# Fitting an antibody to a KTSC domain

The surface we are looking at belongs to a KTSC domain-containing protein from Acetobacter orientalis. Our binder, an antibody Fv, covers a helix and the loops beside it, where charged and hydrophobic side chains lie close together. All the structures here are computed rather than measured, as is every verdict on whether binding rises, falls or holds.

The target sequence: MLFNTIVTRPLMISGSSVISSAEYDASILELTITFRRGQTYTYSGVSLKVAEGLEMATSPGAYYDARIRGHYTRS

The starting antibody: VH: QVQLVETGGGLVQPGGSLRLSCEASEITSQKSTDTWVRQAPGKGLEWVSLIRGNILLGLSDSLKGRFTVSRDNSKNTMNLEMNSLRAGDTAVYYCARYWLIDDEYMNVWGQGTTVTVSS VL: AIQLTQSPSSLSASVGDRVTITCQATHDIEDSLNWYQQKPGKAPKLLIYDASKLYTGVPSRFSGSGFGTTFTFTISSLQPEDIATYFCHQDFNMNGIFGPGTKVEIK

Numbering runs sequentially along each chain, without an antibody scheme. At the outset, the heavy chain meets target R9, M12, S14, E55, M56 and T58, while the light chain meets target L29, S47, L48, K49 and R67. Each round mutates the best design so far, which we call the current lead.

## 1. Heavy-chain L100I

Given heavy-chain L100I, the model expects binding that is essentially unaltered. This CDR-H3 position rests against target M56 with either side chain, so the methionine seems to accept both hydrophobic shapes. Light-chain S32 picks up a contact with target K49, but the starting design remains the current lead.

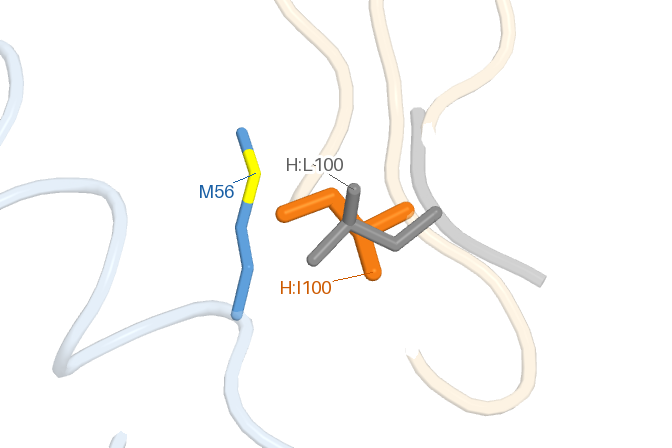
Heavy-chain L100I beside target M56, with the old side chain in gray, the new one in orange and the target in blue. The close-ups each come from a single predicted structure, whose polar contacts are dashed; a bond that most other predictions lack is treated as absent in the text.

## 2. Heavy-chain Y98R and light-chain N93D

The variant with heavy-chain Y98R and light-chain N93D gains predicted affinity. In CDR-H3, the tyrosine only grazes target M56, whereas arginine forms a salt bridge with target E52. Light-chain position 93, in CDR-L3, brushes target L48 before and after.

Elsewhere, heavy-chain T33 gains a hydrogen bond to target E52, and light-chain E30 and D31 reach target Y72 and R67, respectively. The arginine's charge pairing is a plausible explanation, though we cannot separate the two mutations. Both are carried forward.

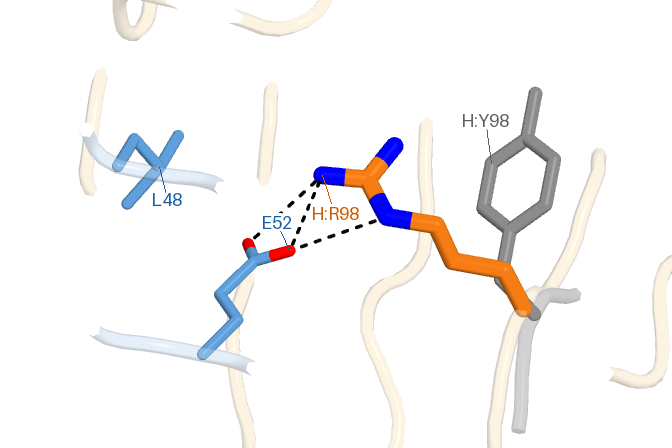
Heavy-chain Y98R with target L48 and E52.

## 3. Heavy-chain L100D and light-chain D31E

On this prediction, heavy-chain L100D with light-chain D31E would make binding far weaker. In the current lead, the leucine lies against target M56, and the CDR-L1 aspartate pairs with target K49 and R67. The mutant cannot be placed reliably on the target, so we have no new contacts to read. A charge beside methionine may be costly, but either mutation could contribute. We keep neither.

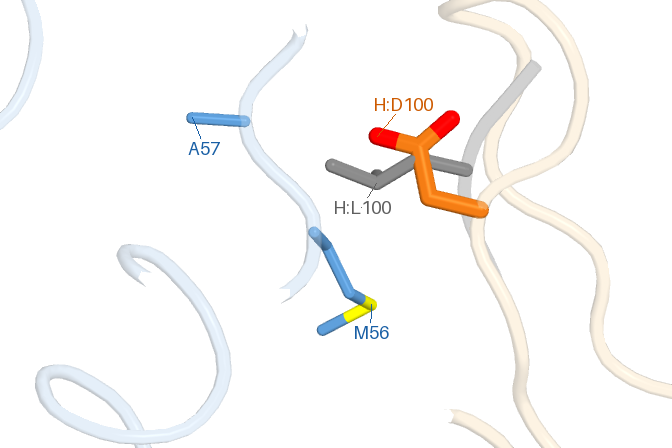
Heavy-chain L100D with target M56 and A57.

## 4. Heavy-chain R98K

The heavy-chain R98K mutant is expected to bind much as the current lead does. Lysine preserves the salt bridge to target E52, which suggests that positive charge matters more here than the shape of the group carrying it. Arginine stays.

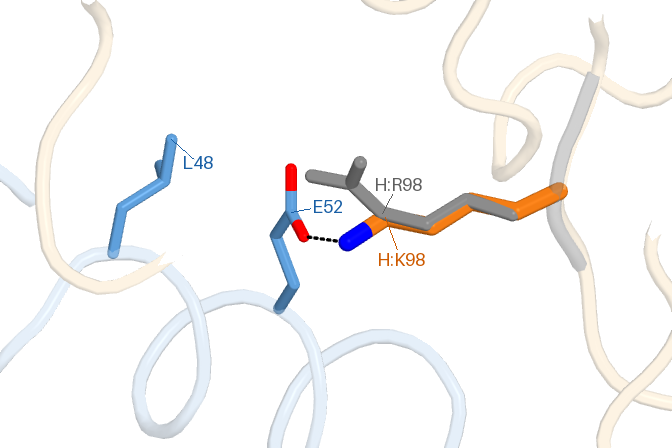
Heavy-chain R98K with target L48 and E52.

## 5. Heavy-chain R52F

The computed effect of heavy-chain R52F on binding is favorable. This CDR-H2 arginine has a salt bridge to target E55, but it also sits near the like charge of target R9. Phenylalanine settles among target R9, L11, L48, A51, E52 and E55, and its backbone hydrogen-bonds to R9. Heavy-chain L50 now meets target L48 too.

Relieving repulsion and filling a partly hydrophobic site probably outweigh the lost salt bridge and some polar contacts lost elsewhere. This becomes the current lead.

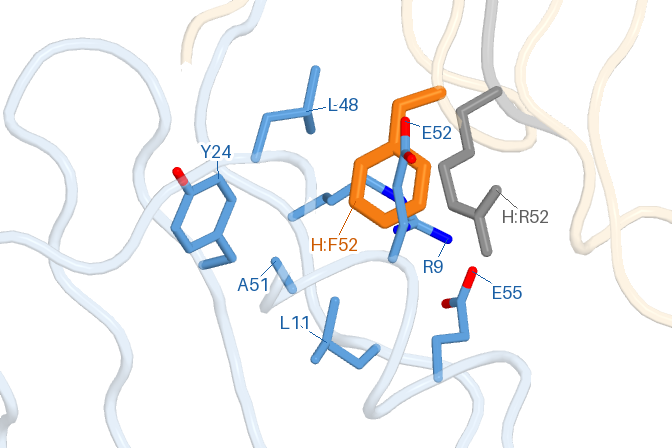
Heavy-chain R52F among target R9, L11, L48, A51, E52 and E55.

## 6. Light-chain D50Q

Given light-chain D50Q, the model expects little change in binding. The CDR-L2 aspartate's salt bridge to target K49 disappears, and glutamine only skims target R67. Meanwhile, light-chain E30 regains its hydrogen bond to target Y72, and light-chain D31 its salt bridge to R67, which may balance the loss. We retain the aspartate.

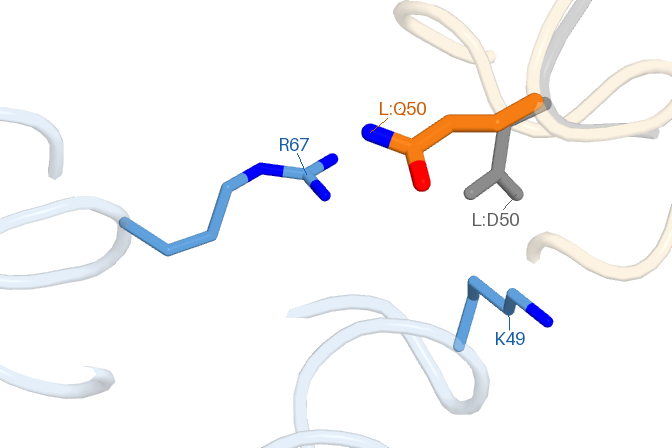
Light-chain D50Q with target K49 and R67.

## 7. Heavy-chain F52L

The heavy-chain F52L variant loses a great deal of predicted affinity. Of the ring's partners, leucine keeps only target L48, and the backbone hydrogen bond to target R9 goes. Neighboring heavy-chain L50, I55 and L56 also lose contacts. Being hydrophobic is apparently not enough without the ring's breadth, and phenylalanine stays.

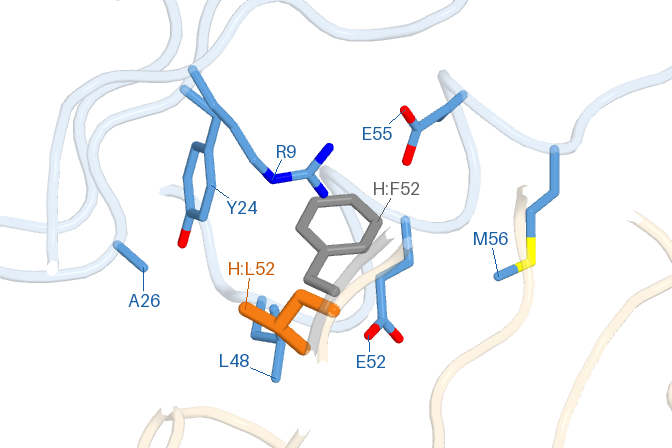
Heavy-chain F52L with target R9, L48, E52 and E55.

## 8. Heavy-chain F52H and light-chain D31E

On this prediction, heavy-chain F52H with light-chain D31E would leave binding about the same. Histidine lies against target R9 and E55 and hydrogen-bonds to the latter, but gives up target L11, L48, A51 and E52. The longer acid at light-chain position 31 switches its salt bridge from target K49 to R67, and light-chain E30 engages target Y72. Gains and losses may cancel, and the current lead stands.

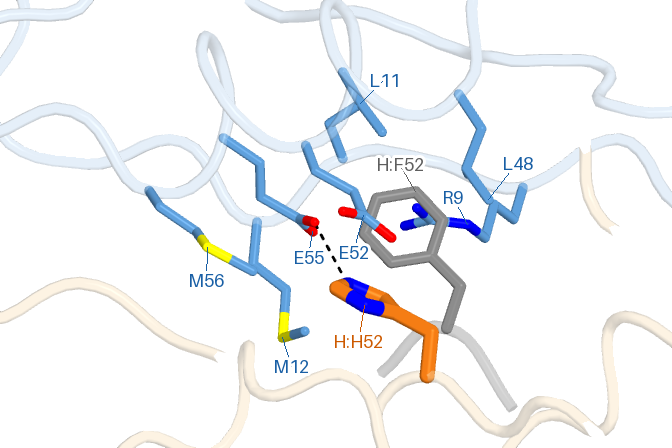
Heavy-chain F52H with target R9, L11, L48, E52 and E55.

## 9. Heavy-chain D103Y

The heavy-chain D103Y mutant is predicted to bind far less avidly than the current lead. This CDR-H3 aspartate hydrogen-bonds to both the backbone and the side chain of target T58. Tyrosine finds no lasting contact, and light-chain E30 loses its salt bridge to target R67. A bulky ring seems a poor substitute for a compact acceptor at this loop, so we keep aspartate.

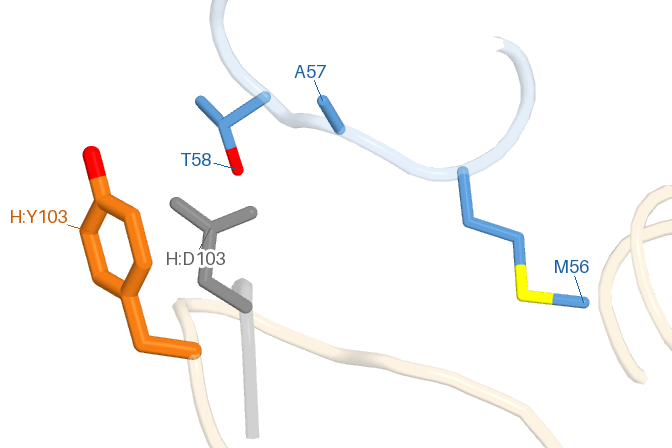
Heavy-chain D103Y with target M56, A57 and T58.

## 10. Heavy-chain F52H

The modelled effect of heavy-chain F52H on its own is detrimental. Histidine again bonds to target E55 while abandoning the hydrophobic contacts with target L11, L48 and A51. Comparison with round 8 suggests that light-chain D31E offsets this cost there. The current lead is unchanged.

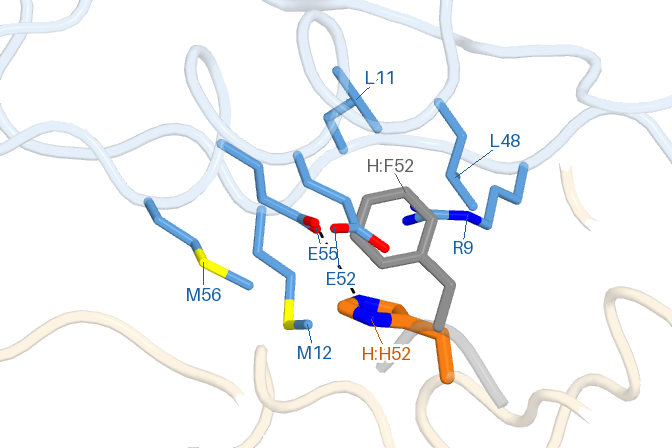
Heavy-chain F52H beside target R9, L11, L48 and E55.

## 11. Heavy-chain K31Y and F52N

Given heavy-chain K31Y and F52N together, the model expects diminished binding. In CDR-H1, tyrosine keeps lysine's contacts with target M12 and E55 and adds M56, but loses the hydrogen bond to the M12 backbone. Asparagine hydrogen-bonds to target R9 and E52 in place of phenylalanine's broad packing. Either loss could be responsible, and neither mutation goes forward.

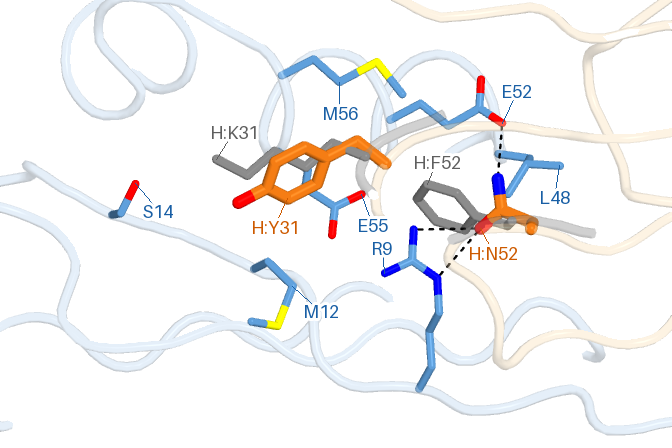
Heavy-chain F52N and K31Y with target R9, M12, L48, E52, E55 and M56.

## 12. Heavy-chain L56G and light-chain S32Y

The variant with heavy-chain L56G and light-chain S32Y loses predicted affinity. In CDR-L1, tyrosine extends serine's contact with target K49 to S47 and V50, and hydrogen-bonds to target R67. In CDR-H2, glycine gives up leucine's contact with target T5, and its neighbors let go of target I6 and V7. A more flexible loop may cost more than the tyrosine adds, though neither mutation is tested alone. Both are dropped.

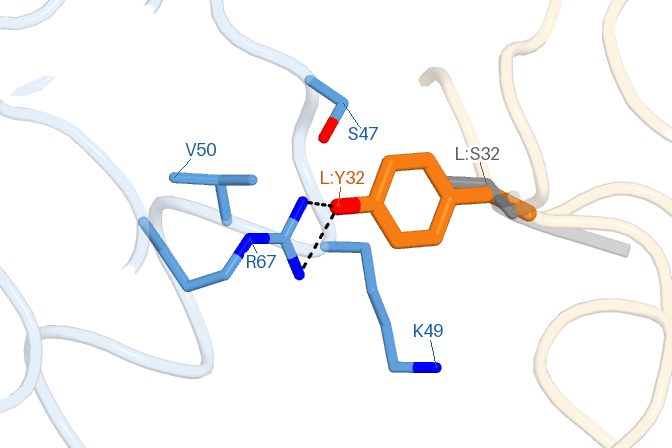
Light-chain S32Y with target S47, K49, V50 and R67.

## 13. Heavy-chain R98W

On this prediction, heavy-chain R98W would make binding much weaker. The salt bridge to target E52 vanishes, and tryptophan makes only glancing contact with target K49 and M56. Heavy-chain F52 also loses its backbone bond to target R9. Together with the tolerated lysine, this points to a need for positive charge, and arginine remains.

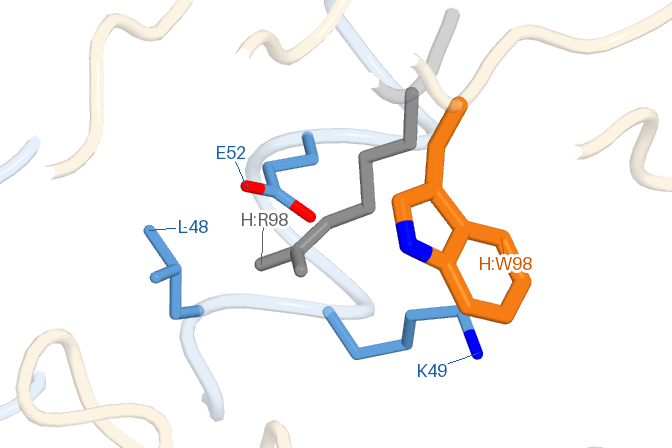
Heavy-chain R98W with target L48, K49 and E52.

## 14. Light-chain D91T

The light-chain D91T mutant is expected to bind more avidly than the current lead. Both residues at this CDR-L3 position lie against target K49 and share a backbone-to-backbone hydrogen bond with it. Elsewhere, CDR-H2 sheds contacts with target T5, V7 and E55, so the contacts do not explain the gain. Threonine is carried into the current lead.

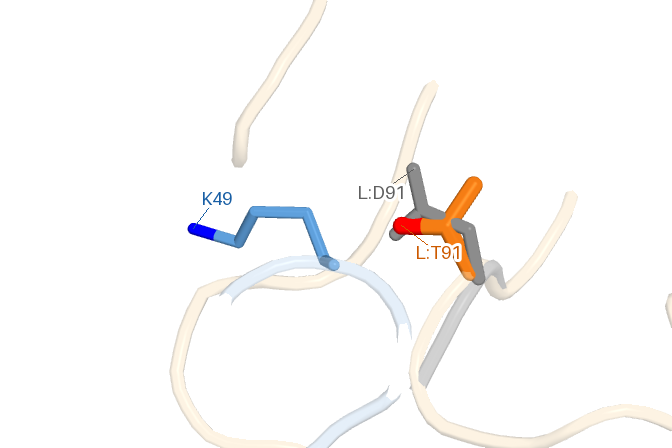
Light-chain D91T with target K49.

## 15. Heavy-chain G53W and L100W

The computed effect of heavy-chain G53W with L100W is detrimental. In CDR-H2, a glycine that hardly reaches target R9 becomes a tryptophan against target M12, while the CDR-H3 tryptophan keeps leucine's contact with target M56. Heavy-chain D103 loses its hydrogen bonds to target T58, although heavy-chain D102 picks up that partner. The added bulk may shift the loops, and we keep neither mutation.

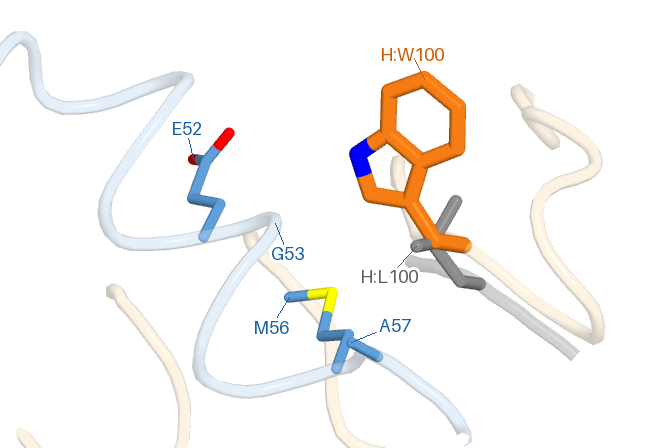
Heavy-chain L100W with target E52, G53, M56 and A57.

## 16. Heavy-chain K31Y

Given heavy-chain K31Y alone, the model expects greatly diminished binding. Tyrosine still touches target M12 and E55, but the hydrogen bond to the M12 backbone is missing, as in round 11. Heavy-chain Q30 also parts from M12. Lysine's slender, charged side chain may secure this target loop, and it stays.

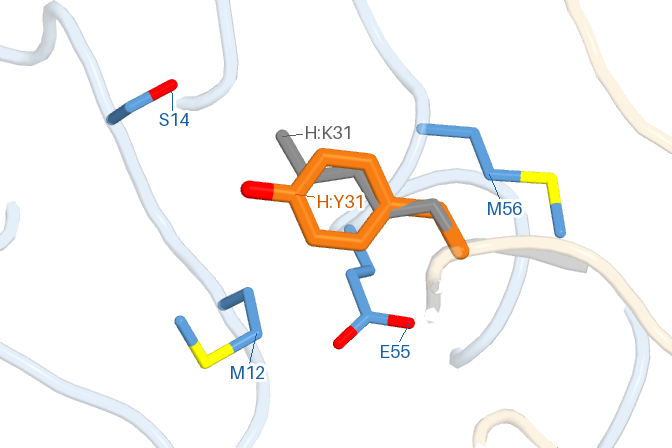
Heavy-chain K31Y with target M12, S14, E55 and M56.

## 17. Heavy-chain F52H

The heavy-chain F52H variant, now built on the lead with light-chain T91, loses much of its predicted affinity. Histidine holds only target E55, leaving target R9, L11, L48, A51 and E52 behind. The penalty is larger than in round 10, which suggests that a mutation's cost depends on the rest of the design. We retain phenylalanine.

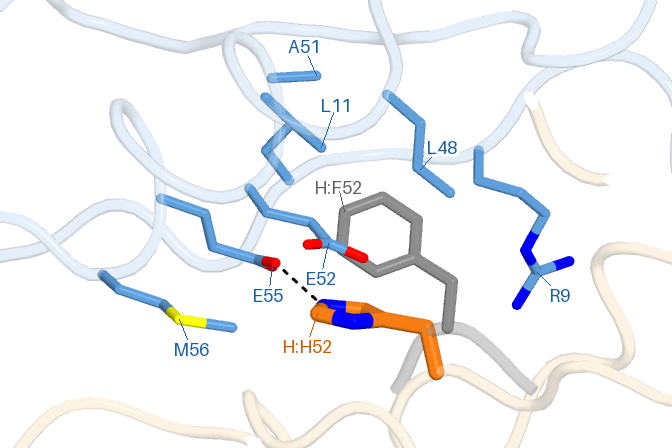
Heavy-chain F52H among target R9, L11, L48, A51, E52 and E55.

## 18. Heavy-chain D103Q

On this prediction, heavy-chain D103Q would make binding far weaker. Glutamine is polar, yet it scarcely meets target T58 and reproduces none of aspartate's hydrogen bonds. Taken with the tyrosine result, this implies that short length, negative charge or both matter here. Aspartate stays.

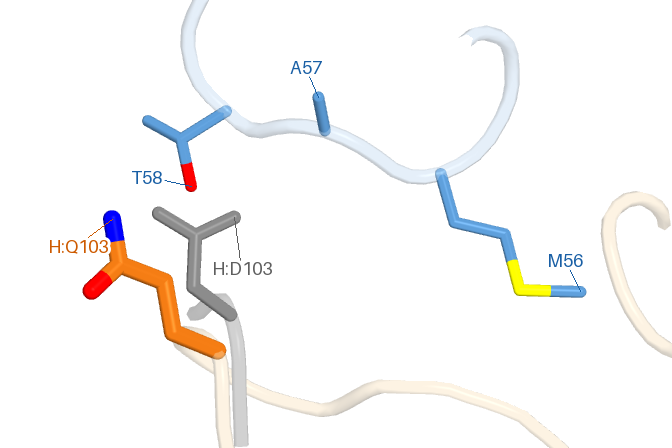
Heavy-chain D103Q with target M56, A57 and T58.

## The design and its target

The best design overall carries heavy-chain R52F and Y98R with light-chain D91T and N93D. It is predicted to bind far better than the start, and its interface is modelled with confidence.

Its sequence: VH: QVQLVETGGGLVQPGGSLRLSCEASEITSQKSTDTWVRQAPGKGLEWVSLIFGNILLGLSDSLKGRFTVSRDNSKNTMNLEMNSLRAGDTAVYYCARRWLIDDEYMNVWGQGTTVTVSS VL: AIQLTQSPSSLSASVGDRVTITCQATHDIEDSLNWYQQKPGKAPKLLIYDASKLYTGVPSRFSGSGFGTTFTFTISSLQPEDIATYFCHQTFDMNGIFGPGTKVEIK

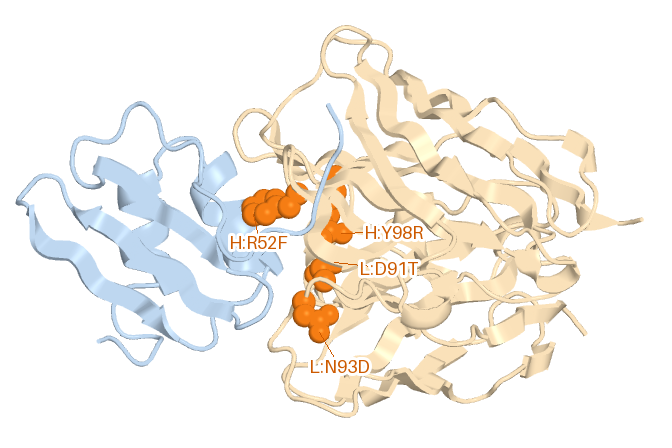
The whole final complex, with the target in pale blue, the binder in pale orange and the side chains that differ from the start as orange spheres.

So what does this target want? At the helix, the predictions favor phenylalanine at heavy-chain 52, reaching target L48, A51 and E52 as well as the nearby R9 and L11. They favor arginine or lysine at heavy-chain 98, opposite target E52, and leucine or isoleucine at heavy-chain 100, against target M56. At the flanking loops, they favor precise hydrogen bonding, from heavy-chain K31 to the backbone of target M12 and from heavy-chain D103 to target T58.

On the light chain, the favored design has T91 and F92 bonding backbone to backbone with target K49 and L48. Acids at light-chain 30, 31 and 50 face target K49 and R67, and this network appears to tolerate some rearrangement.

The predictions argue against arginine, leucine or an uncompensated histidine at heavy-chain 52, tryptophan at heavy-chain 98, tyrosine at heavy-chain 31, and tyrosine or glutamine at heavy-chain 103. Charge or extra bulk at heavy-chain 100 also looks risky, though that evidence comes only from paired mutations.